A phenylalanine on a helix of Alba, an archaeal DNA/RNA-binding protein, is the landmark of this site, which spans helical surface and a neighbouring β-strand. The binder is a nanobody, numbered sequentially along its chain rather than by an antibody scheme. Every structure and binding outcome here comes from prediction, and none has been measured.

Target: MNYVVACLTFFNTGANEICIKARGRSISRAVDTVELLRRAFLKGLGLKQIKIGTEEITQEEGRKSNVSTIEITVAKTESKCNLFGNF

Starting nanobody: QVQLQESGGGLVQAGDSLRLSCTTSGSLLRYTSVGWFRQAPGEEREFGASITSGGSTDYADSVKGRFTISRDNAKNTVYLQMNSLKAEDTAVYYCAAPRDLGGNPDLTVRYWGQGTQVTVSS

Predicted complex (target, then binder):
């Protein structure tokens, strides 16, 4: 819920799009946030991009592991937003 | 409220040069990457150039060698110097800046300007 309120606040103060990135266990939370925004709070909001991937991380014990990643971009549907390269 | 404002567009002849400016209210550009994008009529918006807060630059192949992006943090302004302009460069040019908010999941917001028209006649 706090993420949803933050996203609404940024859209209301001039932001044109928001990118939500998550790794591992946080992925479901990112998807939940996007779905709440899209279905319940902003009818003029479009899902512009979903990227999935893998990131290598170093654990506290020095071991390396791979985690799944997601990047979700949502934007105002009347906006200039299309799929773009990253900066 | 965060606002980006492009300026410097206009009508020029092929082979001419033009410099675009992107200015923000406040110091947003000082701490973030800034990119220039363009959109020709009937086409999708495409990446042109970007500059990080540390000054590292990146360019699309179609403009590399002709366009130069630079920043002046004291003026909260990012410039796009466009040399050797071609008719194919005709587009509305937009500047954009991300703002990383962090968190878990990690949030980034993006702000876009209103655009400035560049028209290159042959």
């Amino acid at each position: 819920m706090n993420y949803v309120v933050a996203c609404l606040t940024f859209f209301n103060t001039g932001a044109n799009e928001i990118c939500i990135k998550a790794r591992g266990r946080s992925i479901s939370r990112a998807v939940d946030t996007v779905e709440l925004l899209r279905r319940a709070f902003l009818k003029g909001l479009g899902l512009k991009q979903i990227k999935i991937g893998t990131e290598e991380i170093t654990q506290e014990e020095g071991r390396k592991s791979n985690v799944s990643t997601i990047e979700i971009t949502v934007a105002k549907t009347e906006s200039k937003c299309n799929l773009f390269g990253n900066f | 409220q965060v606002q980006l404002q492009e300026s410097g567009g206009g009508l020029v002849q092929a082979g001419d040069s033009l410099r675009l400016s992107c200015t923000t209210s406040g110091s947003l550009l000082r701490y973030t990457s800034v990119g220039w994008f363009r959109q020709a009529p009937g086409e999708e918006r495409e990446f042109g150039a970007s500059i990080t807060s540390g000054g590292s630059t990146d360019y699309a192949d179609s403009v590399k060698g002709r366009f130069t992006i630079s920043r002046d943090n004291a003026k909260n302004t990012v410039y796009l110097q466009m040399n050797s302009l071609k008719a194919e460069d005709t587009a509305v040019y937009y500047c954009a800046a991300p703002r990383d908010l962090g968190g878990n999941p990690d949030l980034t917001v993006r702000y876009w300007g209103q655009g400035t028209q560049v028209t290159v006649s042959s």

In the starting model, the binder's CDR3 runs along the target's strand, with D106, T108 and R110 pairing backbone to backbone with target K21, C19 and E17. Between them, binder L107 and V109 reach toward target Y3, C7 and F10, the landmark phenylalanine. Each mutant is built on and compared with the reference, meaning the best design up to that point.

## Mutant 1: positions 97 and 108

A97->F/T108->Y is predicted to be damaging. In CDR3, A97 only grazes target F87, while T108 pairs with the backbone of target C19. The mutant cannot be placed with confidence. Either aromatic ring might crowd the loop, but their effects cannot be separated.

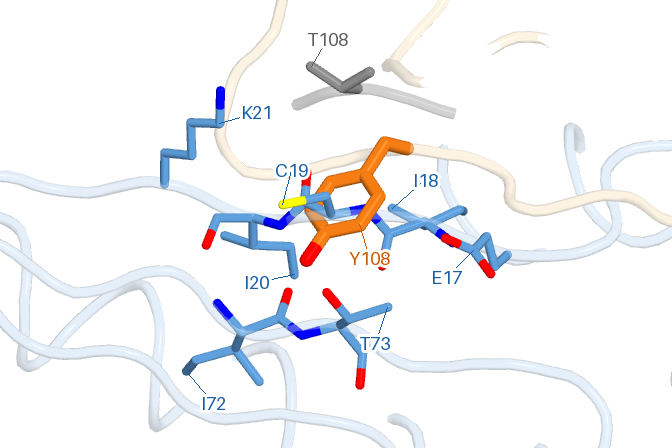
T108->Y overlaid on the reference pose near target C19 and K21, with the old side chain gray, the new one orange and target residues blue. Dashes in these pictures mark polar contacts in a single prediction; the text counts only contacts that most of the models share.

## Mutant 2: position 101

L101->I greatly improves predicted binding and becomes the reference. Both side chains rest against target F10, and binder F37, A96 and P98 lose their contacts with target F87. Isoleucine branches closer to the backbone and may fit the ring better or steady CDR3, though the contacts alone do not explain so large a gain.

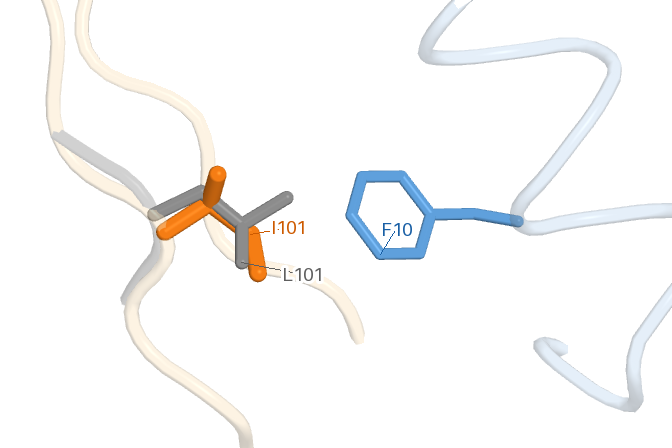
L101->I beside target F10.

## Mutant 3: positions 104, 107 and 108

N104->H/L107->Y/T108->P is far less likely to bind, by the model. In the reference, N104 hydrogen-bonds to target Y3, S26 and R29, and L107 nestles among target Y3, C7 and I20. No reliable complex emerges. Proline lacks the backbone NH used in strand pairing, making position 108 one plausible culprit.

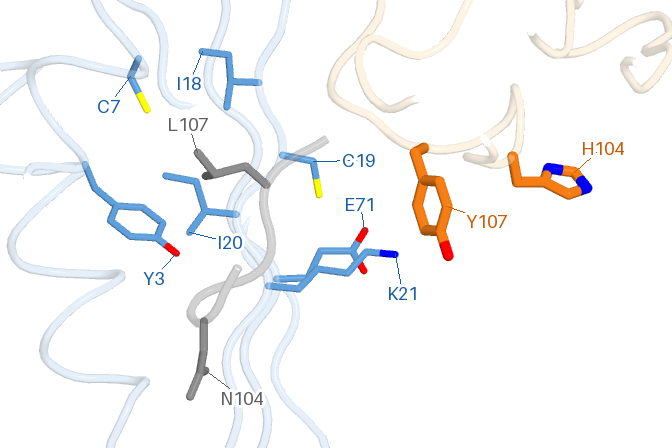
L107->Y and N104->H overlaid on the reference pose near target Y3, C7 and I20.

## Mutant 4: positions 105, 109 and 111

P105->I/V109->I/Y111->W is predicted to be advantageous, and all three replacements enter the reference. I105 keeps proline's backbone hydrogen bond to target Y3 and its contacts with Y3, R29 and A30, but leaves I20 and A22. I109 retains target F10 and I18 while giving up A15. W111 covers target G14 and A15 as tyrosine did, and adds contact with F10 and a hydrogen bond to T13.

Elsewhere, binder D106 gains a salt bridge to target R23, N104 loses its bonds to Y3 and S26, and Q1 leaves T13. Fuller coverage of F10 may help, but the credit belongs to the set.

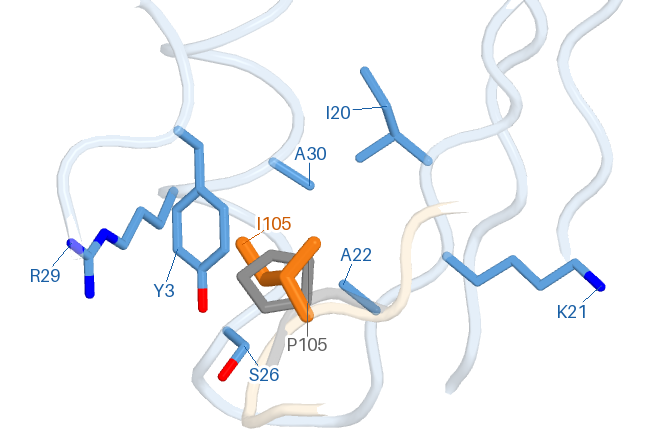
P105->I among target Y3, I20, A22, R29 and A30.

## Mutant 5: positions 101 and 107

With I101->Q/L107->Y, predicted binding is sharply reduced. I101 lies against target F10, and L107 now sits among target C7, I18 and I20. The mutant's placement is uncertain, perhaps because a polar amide and a bulky phenol suit these nonpolar surfaces poorly.

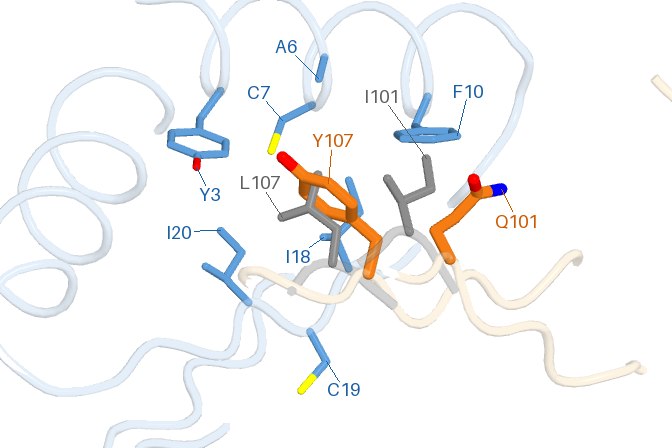
L107->Y and I101->Q near target C7, F10, I18 and I20.

## Mutant 6: positions 105 and 110

I105->L/R110->L is predicted to be very harmful. I105 meets target Y3, R29 and A30, while R110 binds the backbone of target N16 and E17 and forms a salt bridge with E17. The model finds no convincing arrangement. Leucine cannot supply that charge, although the altered branching at 105 may also matter.

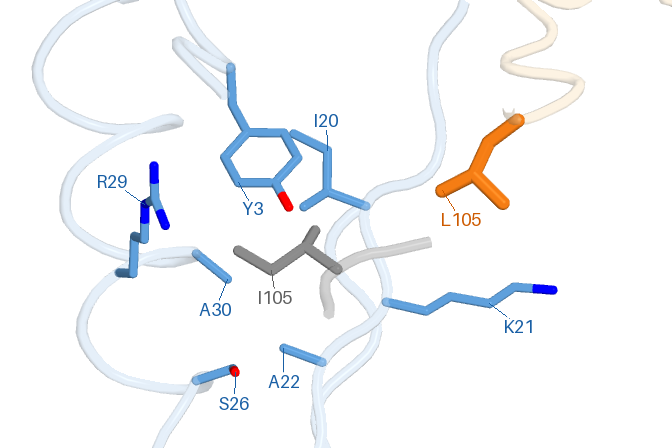
I105->L overlaid on the reference pose near target Y3, R29 and A30.

## Mutant 7: positions 99, 106 and 109

The model makes R99->P/D106->Y/I109->Y much less likely to bind. Binder R99 and I109 both touch target F10 in the reference, and D106 pairs with target K21 and R23. No dependable pose results. A constrained loop, a missing acid or an oversized ring at 109 could each be responsible.

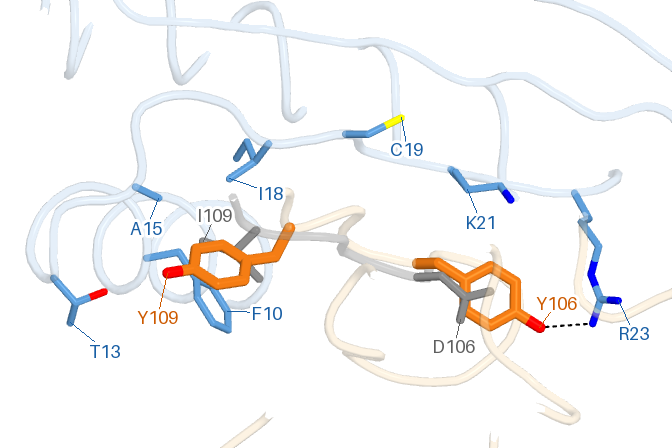
D106->Y and I109->Y near target F10, I18, K21 and R23.

## Mutant 8: positions 105 and 108

I105->P/T108->I is predicted to be severely damaging. The pose shifts: P105 holds no lasting contact where isoleucine met target Y3, R29 and A30, and I108 pairs with target K21 instead of C19. Binder D106 loses K21, L107 loses C7 and R110 loses N16, while binder R45 and I101 find new contacts. The strand appears to slip out of register. Proline sat well at 105 in earlier references, so the cause may be I108 or the combination.

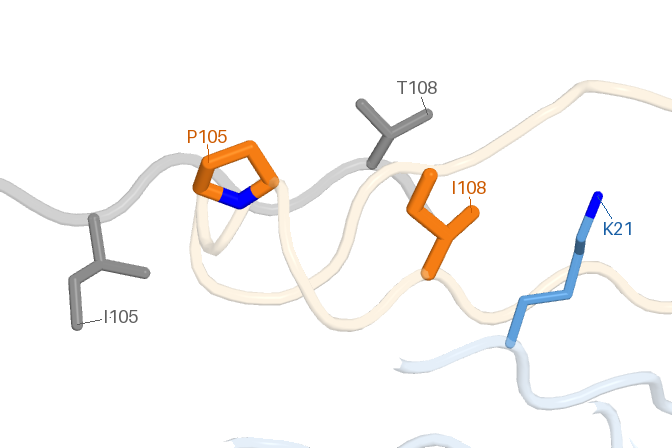
I105->P and T108->I with target K21, the reference binder overlaid on the new pose.

## Mutant 9: positions 107 and 109

Predicted binding falls steeply with L107->Y/I109->Y. The original aliphatic side chains flank target I18, with L107 also reaching C7 and I20, and I109 reaching F10. The mutant has no trustworthy placement, which suggests too little room between helix and strand for both rings.

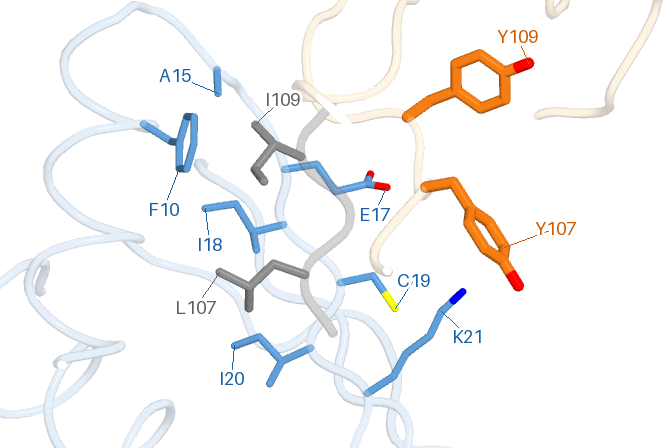
L107->Y and I109->Y overlaid on the reference pose near target F10, I18 and I20.

## Mutant 10: positions 101, 109 and 110

I101->M/I109->L/R110->E is expected to be highly harmful. The replacements reshape both isoleucines touching target F10 and reverse the charge facing target E17. The complex cannot be modelled confidently. Repulsion from E17 is a reasonable suspect, but it is not tested alone.

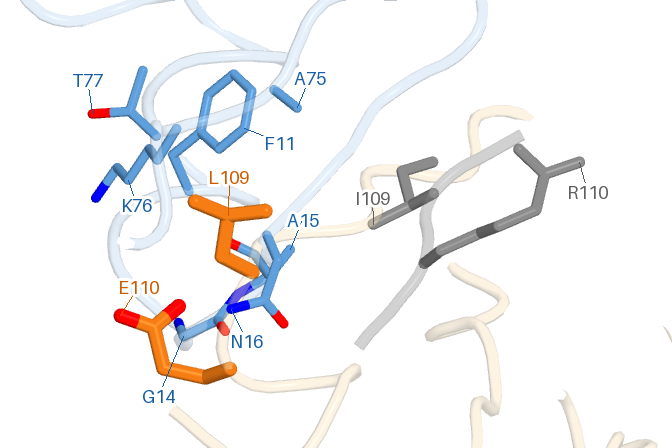
R110->E and I109->L overlaid on the reference pose near target G14, A15 and N16.

## Mutant 11: positions 107 and 109

For L107->K/I109->F, predicted binding is greatly reduced. Lysine brings a charge to the position enclosed by target C7, I18 and I20, and phenylalanine adds bulk beside target F10. Either could explain why the model cannot settle on a pose.

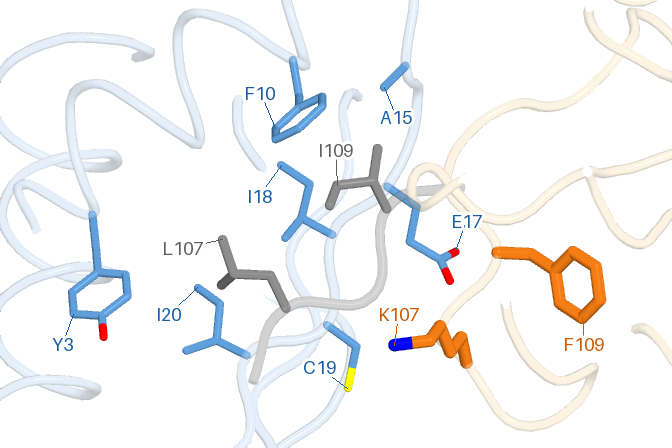
L107->K and I109->F overlaid on the reference pose near target Y3, F10, I18 and I20.

## Mutant 12: position 104

N104->D is predicted to be tolerated, with no clear gain, so the reference keeps asparagine. N104 only brushes target Y3 and S26, whereas aspartate makes a backbone hydrogen bond to S26 and a salt bridge with R29. The cost of stripping water from the charges may cancel the benefit.

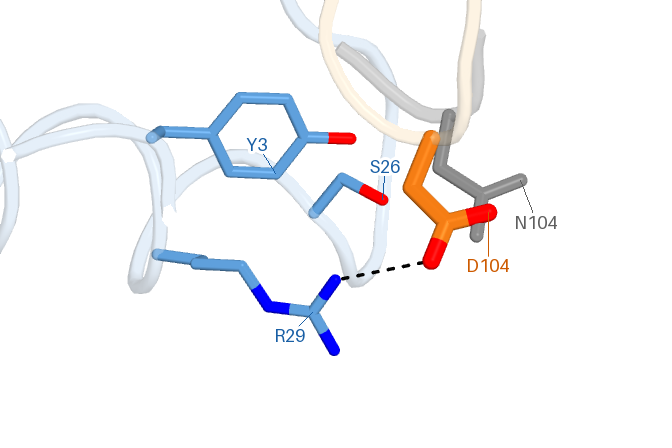
N104->D beside target Y3, S26 and R29.

## Mutant 13: positions 29 and 98

L29->S/P98->E improves predicted binding and is adopted as the reference. Neither position 29 in CDR1 nor 98 in CDR3 touches the target consistently, before or after. The contacts leave the gain unexplained, though an indirect effect on loop shape is possible.

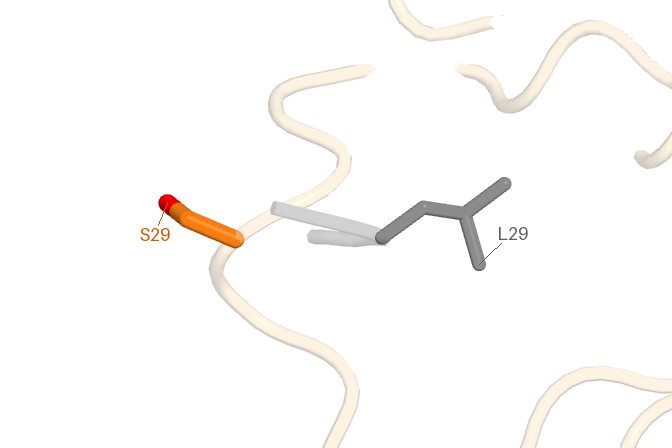
L29->S with the reference binder overlaid on the new pose and no target residue near enough to draw.

## Mutant 14: positions 104 and 110

N104->G/R110->E is much less likely to bind, by the model, and yields no credible complex. N104 has little contact to lose, whereas R110 is paired with target E17. Charge reversal therefore seems the likelier cause, although glycine could also loosen the loop.

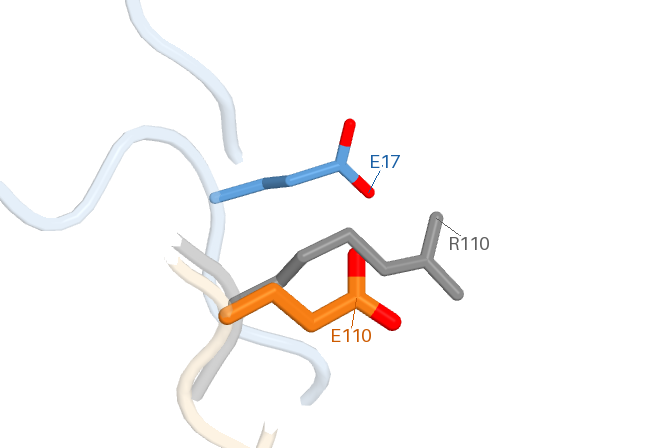
R110->E overlaid on the reference pose beside target E17.

## Mutant 15: positions 105 and 109

I105->L/I109->M is predicted to be strongly damaging. L105 keeps target Y3 and A30 but trades R29 for I20 and S26, and M109 adds target C7 to F10 and I18. Binder R99, N104 and D106 also gain contacts, yet D106 loses its salt bridge to target R23. That loss or a poorer side-chain fit may outweigh the additions.

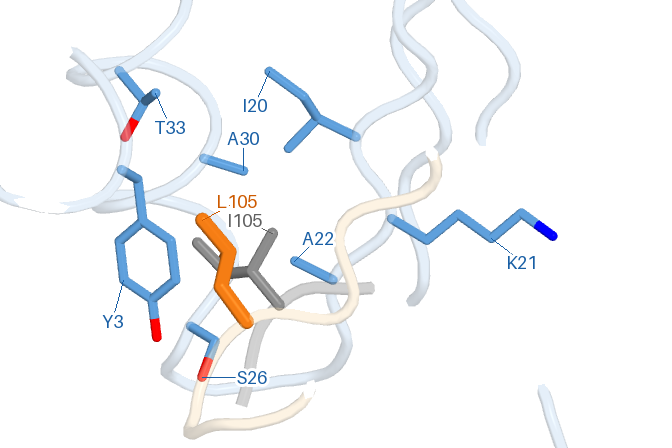
I105->L among target Y3, I20, S26 and A30.

## Mutant 16: positions 105, 110 and 111

I105->G/R110->E/W111->Y brings a large drop in predicted binding. The binder adopts a different pose, with G105 leaving target Y3, R29 and A30 and just skimming R23. E110 moves from target E17 to the backbone of C19 and a salt bridge with K21. Y111 keeps target F10 and meets I18, but loses T13, G14 and A15. The acid's move to a lysine is consistent with E17 preferring a positive partner.

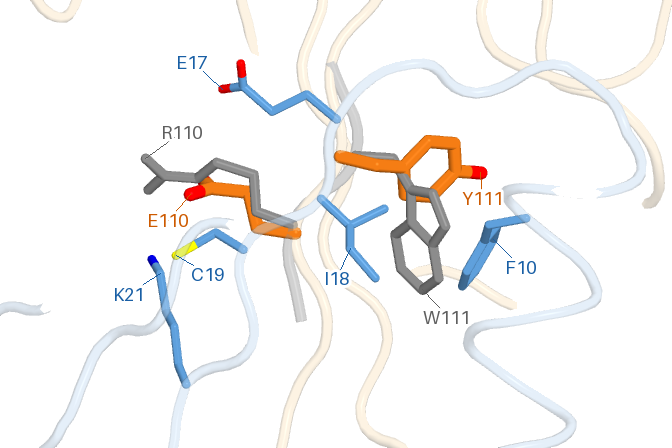
W111->Y and R110->E near target F10, E17, I18 and K21, the reference binder overlaid on the new pose.

## Mutant 17: position 104

N104->D, now alongside S29 and E98, leaves predicted binding essentially unchanged and is not carried forward. In place of asparagine's faint contacts, aspartate again forms a salt bridge with target R29, this time with a backbone hydrogen bond to Y3. The pairing seems to be worth little here.

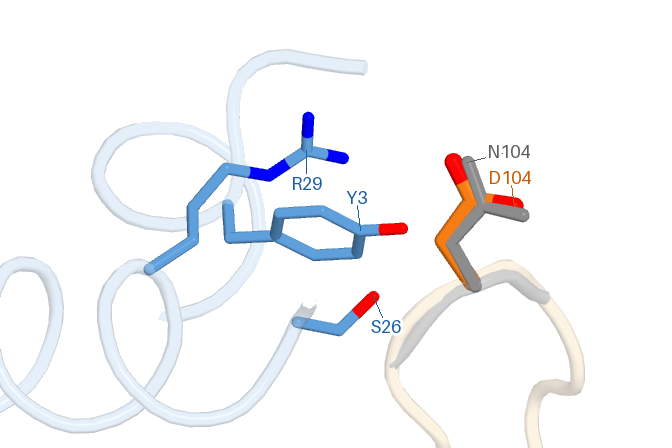
N104->D with target Y3, S26 and R29.

## Mutant 18: positions 101, 105 and 107

I101->N/I105->V/L107->I is predicted to be very harmful. N101 leaves target F10 and only grazes A6, V105 loses its hold on Y3, R29 and A30, and I107 touches Y3 instead of C7, I18 and I20. Binder W111 also loses its bond to target T13. Together, these polar, smaller or differently branched side chains appear to unseat the loop.

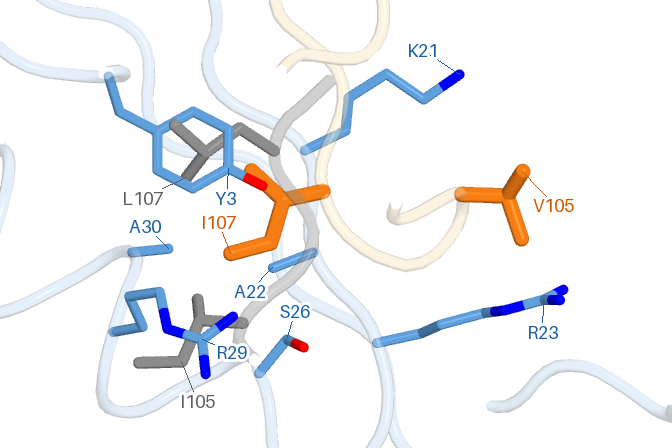
I105->V and L107->I near target Y3, R29 and A30, the reference binder overlaid on the new pose.

## The resulting design

The best design is mutant 13, carrying L29->S/P98->E/L101->I/P105->I/V109->I/Y111->W. Its predicted binding is far better than that of the start, and its interface is modelled with confidence.

Final nanobody: QVQLQESGGGLVQAGDSLRLSCTTSGSLSRYTSVGWFRQAPGEEREFGASITSGGSTDYADSVKGRFTISRDNAKNTVYLQMNSLKAEDTAVYYCAAERDIGGNIDLTIRWWGQGTQVTVSS

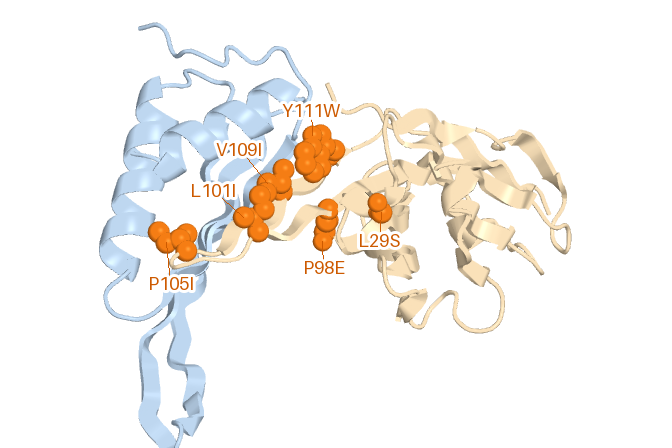
The whole final complex, with the target pale blue, the binder pale orange and side chains that differ from the start as orange spheres.

The predictions favor a CDR3 that extends the target's sheet, with binder D106, T108 and R110 paired to the backbone of target K21, C19 and N16/E17. Framework V2 and W112 add backbone bonds to target T13 and N16. Charges are best kept complementary, with arginine at 110 facing target E17 and aspartate at 106 facing R23.

Along the helices, the model prefers closely fitted nonpolar side chains. Isoleucines at 101 and 109 and tryptophan at 111 surround target F10, leucine at 107 sits among C7, I18 and I20, and isoleucine at 105 meets Y3, R29 and A30. Of these choices, only I101 is shown to help on its own. Position 104 accepts asparagine or aspartate equally, and S29 with E98 is favored without direct contact.

The predictions argue against aromatic rings at 107 or 109, charge at 107, polar residues at 101, replacing T108 and removing the positive charge at 110, though each warning rests on combined replacements. Even conservative swaps at 105 and 109 can be costly together, so extra contacts alone are a poor guide to predicted binding at this site.